Scientist: An arginine stands out on one strand of this target, with a phenylalanine and two aspartates of the nanobody gathered around it. The protein is large ribosomal subunit protein uL24 from Chromohalobacter salexigens.

Target sequence: MRKIKRDDEVIVIAGKDKGKRGTIKRVLQDGCYVVSGVNMIKRHTKPNPMQGKQGGIVEREAPIHASNVAIFNQETGKADRVGFQIQEDGTKVRIYKSTQKQIDA

Starting nanobody: EVQLVESGGGLVQPGGSLRLSCTASGMISRIFGMGWYRQAPGNQRELAATIFSDGDTEYADSVKGRFTISRDKNTVYLQMNSLKPEDTAVYYCHLEKIVGLSGVDEYWGQGTQVTVSS

Predicted structure:
Amino acid sequence: MRKIKRDDEVIVIAGKDKGKRGTIKRVLQDGCYVVSGVNMIKRHTKPNPMQGKQGGIVEREAPIHASNVAIFNQETGKADRVGFQIQEDGTKVRIYKSTQKQIDA
Amino acid sequence: EVQLVESGGGLVQPGGSLRLSCTASGMISRIFGMGWYRQAPGNQRELAATIFSDGDTEYADSVKGRFTISRDKNTVYLQMNSLKPEDTAVYYCHLEKIVGLSGVDEYWGQGTQVTVSS
């Protein structure tokens, strides 16, 4: 069972975007995530003066390593850790470690 | 350190199909995405399609429903159906590689010509 999943709210805990919050857009196989609004990079396109087109800047999220993000606990307003709890029916659910409450309510 | 070799371009009539392929070699760990950009004469290079390492895809609006991108290991394919004269361009393979904790390097192929003409 993965600790951090697509659509989780996370907070950046290290690097240039430290303190930013966002939602997991992609979970990559090499231990990276794409997080909304985090690690924005710019690309330039070539201008085309013969057709009146100008080069532009396109922004998009680049990957960020899992070590730089943590689950965000809205109750505490802080980064948290993911734990697991076995319910009475035997199902395993994710919890916020600091509050012991379920992440997927 | 990463080399991209494209193939599959050519001349085709409107309504026809082509399948492009691109194979990556060299230091190809930590791929974020592979895909295709295209450039018609006198135009800027534009995205056609990308497939990310999580399997998700992104297409330009002009090719949605006609082009399909797929990946098998280090090779990416672009199936181009219902081709139009407007699809005439040099198609460049593109690869993005994660560097460090948040960096991205990009690599380009030499390009393969696709010509759609009667």
């Amino acid at each position: 069972m993965r600790k951090i999943k697509r659509d989780d709210e996370v907070i950046v805990i290290a690097g240039k975007d430290k303190g930013k919050r966002g939602t997991i857009k992609r979970v990559l196989q090499d231990g990276c995530y794409v997080v909304s609004g985090v690690n924005m990079i710019k690309r330039h396109t070539k201008p085309n003066p013969m057709q009146g087109k100008q080069g532009g800047i396109v922004e998009r999220e680049a990957p960020i390593h899992a070590s730089n993000v943590a689950i965000f606990n809205q109750e505490t307003g802080k980064a948290d850790r993911v734990g697991f709890q076995i319910q009475e029916d035997g199902t395993k659910v994710r919890i916020y470690k600091s509050t012991q409450k379920q992440i997927d309510a | 350190e990463v080399q991209l070799v494209e193939s599959g371009g050519g001349l085709v009539q409107p309504g026809g199909s082509l399948r492009l392929s691109c194979t990556a070699s060299g230091m190809i760990s930590r791929i974020f995405g592979m895909g295709w950009y295209r450039q018609a004469p006198g135009n800027q290079r534009e995205l056609a399609a990308t497939i990310f390492s999580d399997g998700d895809t992104e297409y330009a609006d002009s090719v949605k429903g006609r082009f399909t991108i797929s990946r098998d290991k280090n090779t990416v394919y672009l199936q181009m159906n219902s081709l139009k004269p407007e699809d005439t361009a040099v198609y460049y393979c593109h690869l993005e590689k994660i560097v460090g904790l948040s960096g991205v390097d990009e690599y380009w192929g030499q390009g393969t010509q696709v010509t759609v003409s009667s």

Numbering runs sequentially along each chain, without an antibody scheme. How do the two meet?

Colleague: All the structures and binding effects here are computed, and none is measured. That arginine is the target's R26, met by CDR2. The binder's F32 and I98 rest on a hydrophobic patch formed by target L28, C32, V34 and P63, while its E96 and E106 pair with target arginines.

Scientist: What does S53L/V104S do?

Colleague: Predicted binding is far weaker. In the starting design, S53 in CDR2 only grazes target L28 and Q29, and V104 in CDR3 grazes A62 and P63. The variant has no reliable pose, and such light contacts don't reveal which replacement is responsible.

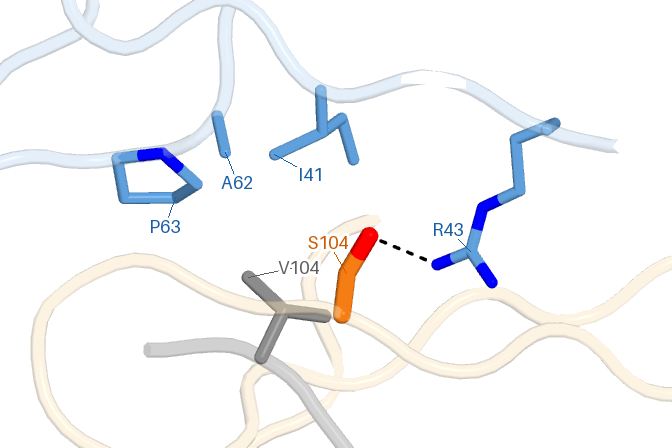
V104S near target I41, R43, A62 and P63, with the old side chain gray, the new one orange and target residues blue. Throughout, dashed lines are the polar contacts of just the one model drawn; the text goes by what most predictions agree on, which may be fewer bonds.

Scientist: And E96Y, in CDR3?

Colleague: It ranks worse. The glutamate forms salt bridges with target R43 and R60, whereas tyrosine lies against I41 and R60. In this setting, the packing apparently doesn't repay the lost charge pairing.

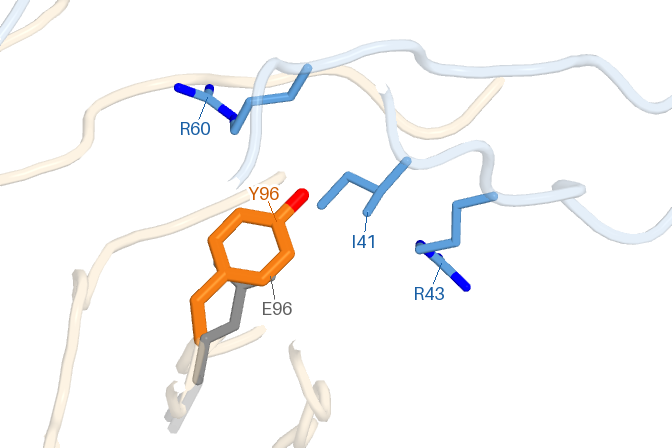
E96Y beside target I41, R43 and R60.

Scientist: How does D54S/S102T fare?

Colleague: The modelled interaction gets stronger, so this becomes the parent sequence. In CDR2, serine gives up the aspartate's packing and its salt bridge to target R26. In CDR3, threonine keeps the backbone hydrogen bond to target N39 and, with its extra methyl, reaches I64. The binder's D56 also gains a salt bridge to target R6, and its V104 settles on P63. Either replacement could supply the benefit.

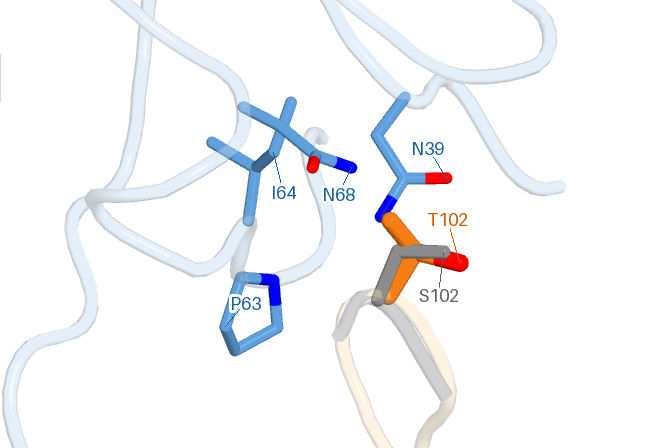
S102T among target N39, P63, I64 and N68.

Scientist: What about E96Y on this background?

Colleague: Again it ranks worse than the parent sequence. Tyrosine trades a salt bridge with target R60 for packing on I41 and R60. The binder's E58 picks up a bridge to R60, seemingly without making up the difference.

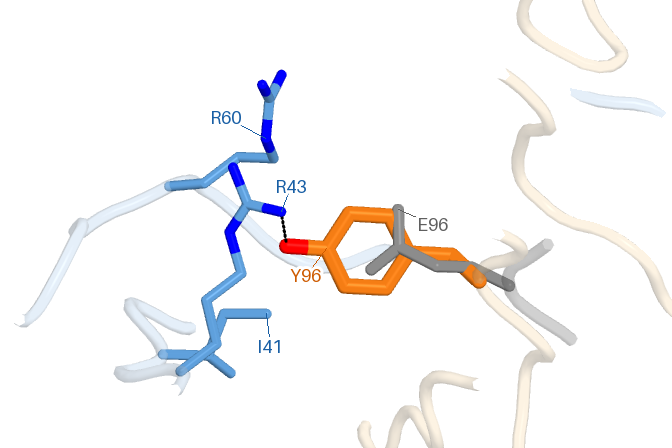
E96Y with target I41, R43 and R60.

Scientist: What happens with D56G?

Colleague: It is expected to reduce affinity sharply. This CDR2 aspartate bridges target R6 and R26, and with glycine no dependable pose emerges. A carboxylate between two arginines probably anchors the loop, although glycine's flexibility could also contribute.

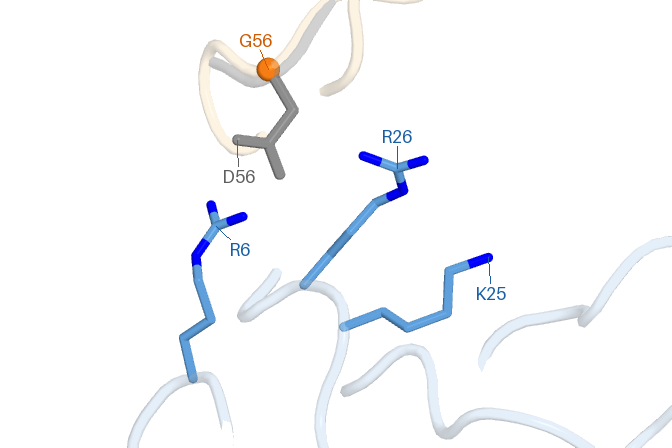
D56G overlaid on the earlier design's pose, near target R6, K25 and R26.

Scientist: And T102G?

Colleague: Predicted binding is weaker. The backbone hydrogen bond to target N39 survives, but the contact with I64 goes. Threonine's branched side chain may both fill space and steady CDR3.

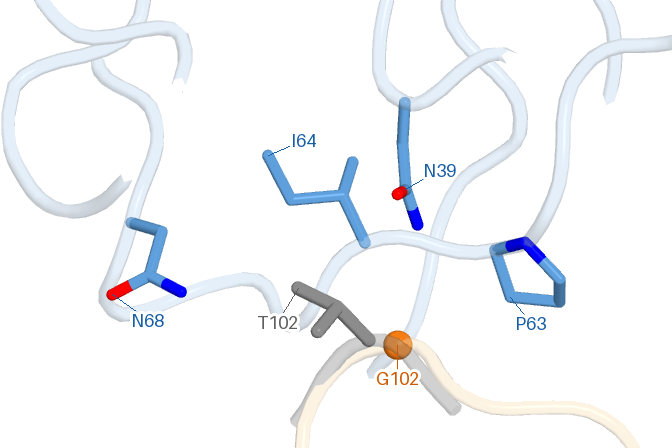
T102G beside target N39, P63, I64 and N68.

Scientist: Where does R30L/S54K land?

Colleague: It ranks far worse. The binder's R30, in CDR1, leans on target D30 and forms a salt bridge with it, while S54 skims R26, V27 and L28. Leucine cannot make that bridge, and lysine brings positive charge near R26. Either might matter, but the variant's placement is too uncertain to tell.

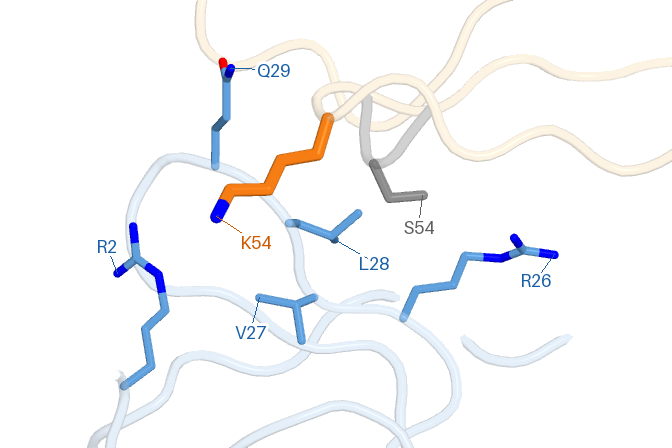
S54K near target R2, R26, V27, L28 and Q29.

Scientist: What does G33L do in CDR1?

Colleague: It is expected to enhance affinity, and it joins the parent sequence. Glycine has no consistent target contact, and leucine just brushes target R60. So light a touch hardly explains the gain; leucine might also restrain the loop.

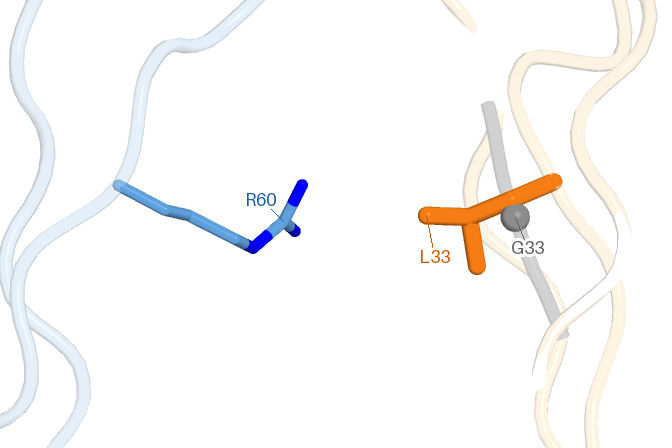
G33L next to target R60.

Scientist: And its neighbour, F32Y?

Colleague: The modelled interaction gets weaker. Both rings sit on target L28, V34 and P63, so the contacts offer little explanation. Perhaps the hydroxyl is partly buried here without a hydrogen-bond partner.

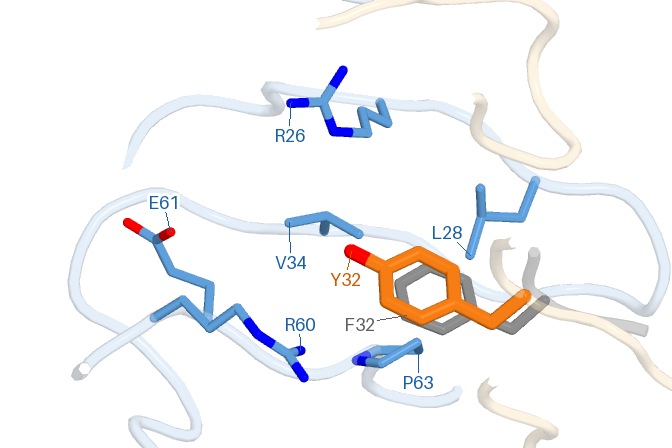
F32Y among target R26, L28, V34, R60, E61 and P63.

Scientist: What comes of R30N/D56Q/T102I?

Colleague: Predicted binding is much weaker, with no trustworthy pose. The neutral amides cannot reproduce the salt bridges from binder R30 to target D30, or from binder D56 to target R6 and R26. Isoleucine also adds bulk where threonine meets target N39 and I64. Losing D56 fits the glycine result, but these effects can't be separated.

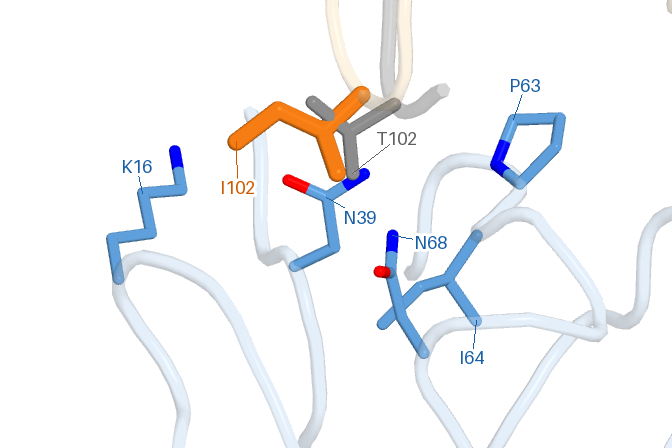
T102I near target K16, N39, P63, I64 and N68.

Scientist: How about F52M/L101D?

Colleague: That variant ranks far worse. Methionine in CDR2 still lies against target R26, as phenylalanine does. Aspartate in CDR3 retains leucine's packing and backbone hydrogen bond with target H65, and adds packing and a hydrogen bond with N68. However, the salt bridges from binder D56 to target R6 and from binder E58 to target R26 disappear, as does V104's contact with target P63. The ring may help organize the charges around R26, though the aspartate could equally be responsible.

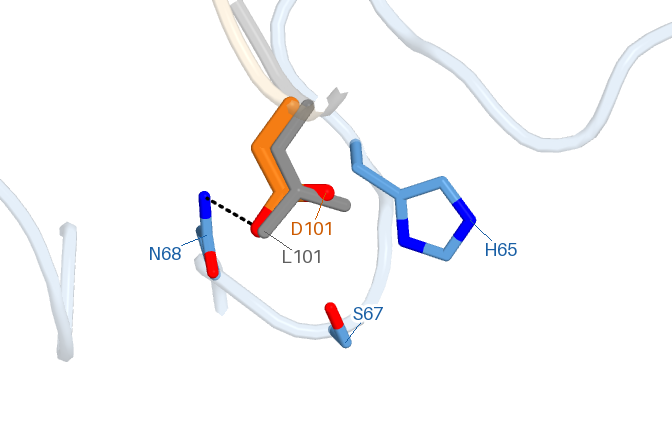
L101D beside target H65, S67 and N68.

Scientist: What about F32Y/S54G/E96Y together?

Colleague: The modelled interaction gets stronger, and all three enter the parent sequence. Y32 keeps the hydrophobic patch and now hydrogen-bonds to the backbone of target E61. Y96 exchanges the salt bridges with target R43 and R60 for packing on I41 and a hydrogen bond to R43. G54, like serine, only skims the target.

Elsewhere, binder L33 now rests on target R60, and framework Y37 engages target I57 and the V58 backbone. The binder loses R30's salt bridge, T102's contact with target I64 and V104's with P63. Each tyrosine ranks worse alone on earlier backgrounds, so the combination may let the nanobody sit differently and satisfy both hydroxyls. No single replacement can take the credit.

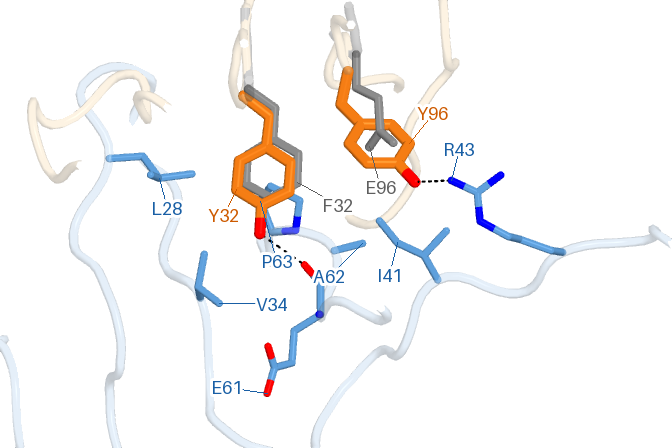
F32Y and E96Y with target L28, V34, I41, R43, E61, A62 and P63.

Scientist: What does F52Q/E106L do?

Colleague: It is expected to reduce affinity greatly, and no convincing pose remains. It removes both the ring lying on target R26 and the CDR3 glutamate paired with target R43. Either loss is a plausible cause.

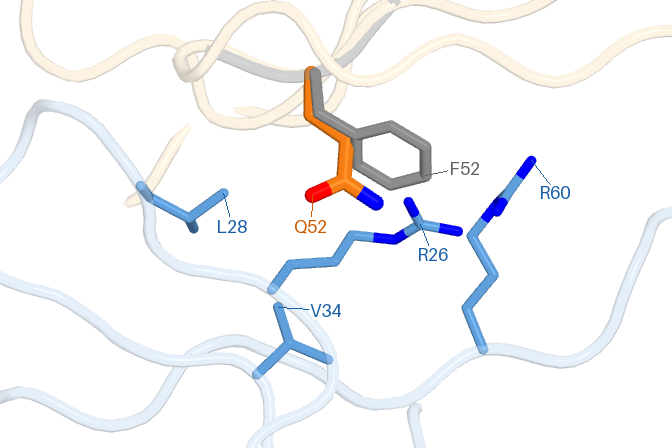
F52Q overlaid on the earlier design's pose, near target R26, L28, V34 and R60.

Scientist: And L101S?

Colleague: Predicted binding is essentially unchanged, so the parent sequence keeps leucine. Serine preserves the backbone hydrogen bond to target H65 and swaps packing on that histidine for a hydrogen bond to N68. The trade appears even.

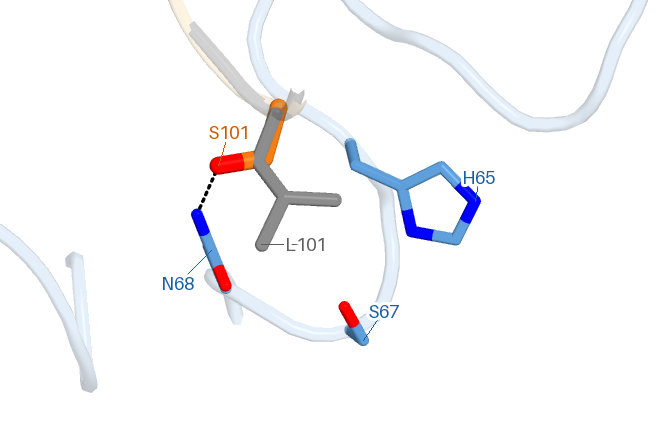
L101S with target H65, S67 and N68.

Scientist: How does G54L/L101P compare?

Colleague: It ranks worse. Leucine packs against target Q29, which glycine only grazes. Proline keeps the backbone bond to target H65 but loses the packing there. Although binder T102 regains target I64, framework Y37 loses its hydrogen bond to target V58, and framework Q44 and L47 come away from target G55 and V58. Added bulk or a stiffer loop might be tilting the nanobody.

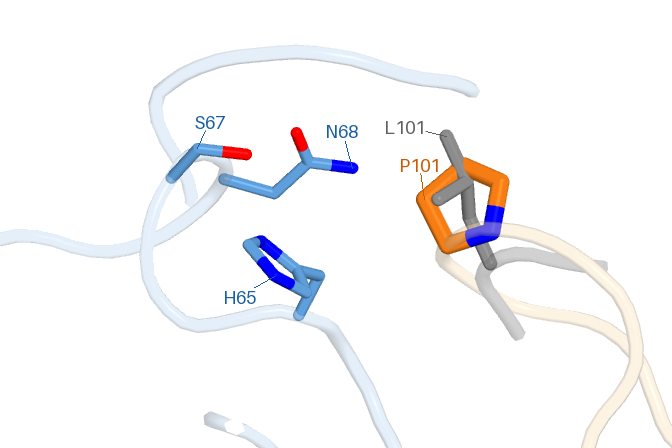
L101P near target H65, S67 and N68.

Scientist: What happens with E106Y?

Colleague: The modelled interaction gets much weaker. Tyrosine lies against target H44 and hydrogen-bonds to the K46 backbone, but the salt bridge to R43 is gone, along with binder Y96's hydrogen bond to that arginine. The binder recovers R30's salt bridge and T102's packing, apparently to little avail. With position 96 neutral, E106 is probably the essential charge partner for R43.

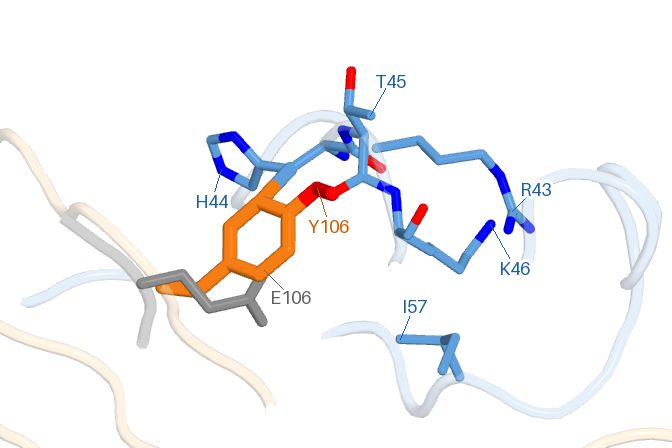
E106Y among target R43, H44, T45, K46 and I57.

Scientist: And L33D?

Colleague: Predicted binding is far weaker. Aspartate replaces leucine's packing on target R60 with a salt bridge, and binder R30, Y32 and F52 gain contacts. Yet framework Y37 and Q44 lose their hold on target G55, I57 and V58. Shedding water from a carboxylate is costly, and this spot may be better suited to a nonpolar group against the arginine.

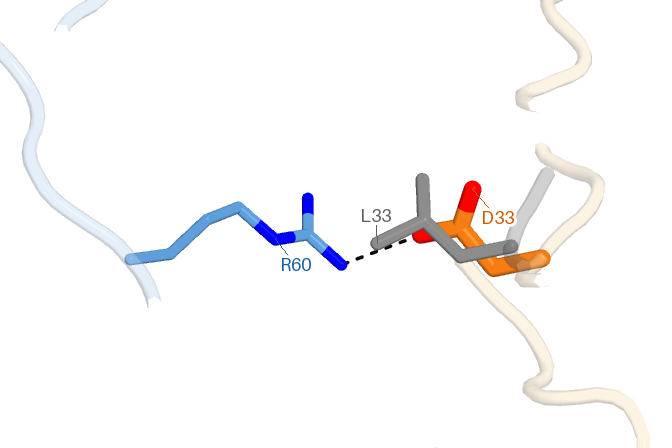
L33D next to target R60.

Scientist: Which design comes out best overall?

Colleague: The one carrying F32Y/G33L/D54G/E96Y/S102T relative to the start. It ranks far better than the starting nanobody, and its interface is predicted with confidence.

Final sequence: EVQLVESGGGLVQPGGSLRLSCTASGMISRIYLMGWYRQAPGNQRELAATIFSGGDTEYADSVKGRFTISRDKNTVYLQMNSLKPEDTAVYYCHLYKIVGLTGVDEYWGQGTQVTVSS

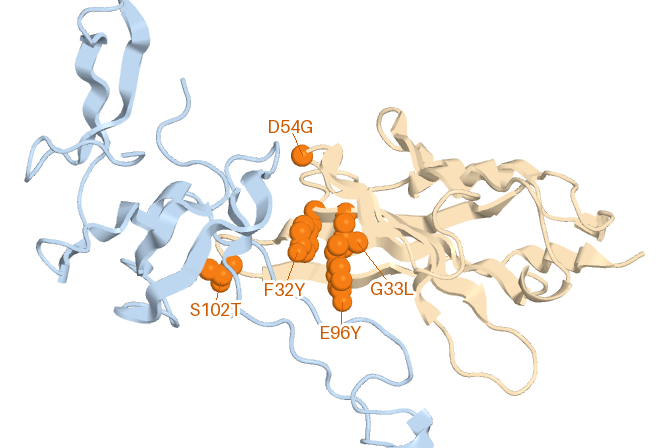
The whole final complex, with the target pale blue, the binder pale orange and side chains that differ from the start as orange spheres.

Scientist: So what does this target want from a binder?

Colleague: The predictions favor acids at particular arginines: binder D56 between target R6 and R26, and binder E106 at target R43. Binder E58 also pairs with target R26 and R60. F52 against R26 looks worth keeping, though it is never replaced alone. The target's hydrophobic patch takes an aromatic ring at binder position 32, alongside I98, and target R60 prefers leucine at binder position 33 to glycine or aspartate.

In CDR3, the backbone at 101 and 102 bonds to target H65 and N39, with leucine or serine tolerated at 101 and threonine preferred to glycine at 102. Tyrosines at 32 and 96 are favored only in combination, alongside a glycine at 54, where both hydrogen-bond to the target.

The predictions argue against removing the acids at 56 and 106 or adding one at 33, and they give no support to a bulky residue at 54. They also disfavor variants that gain a local contact while pulling framework Y37, Q44 or L47 off the target loop spanning G55 to V58.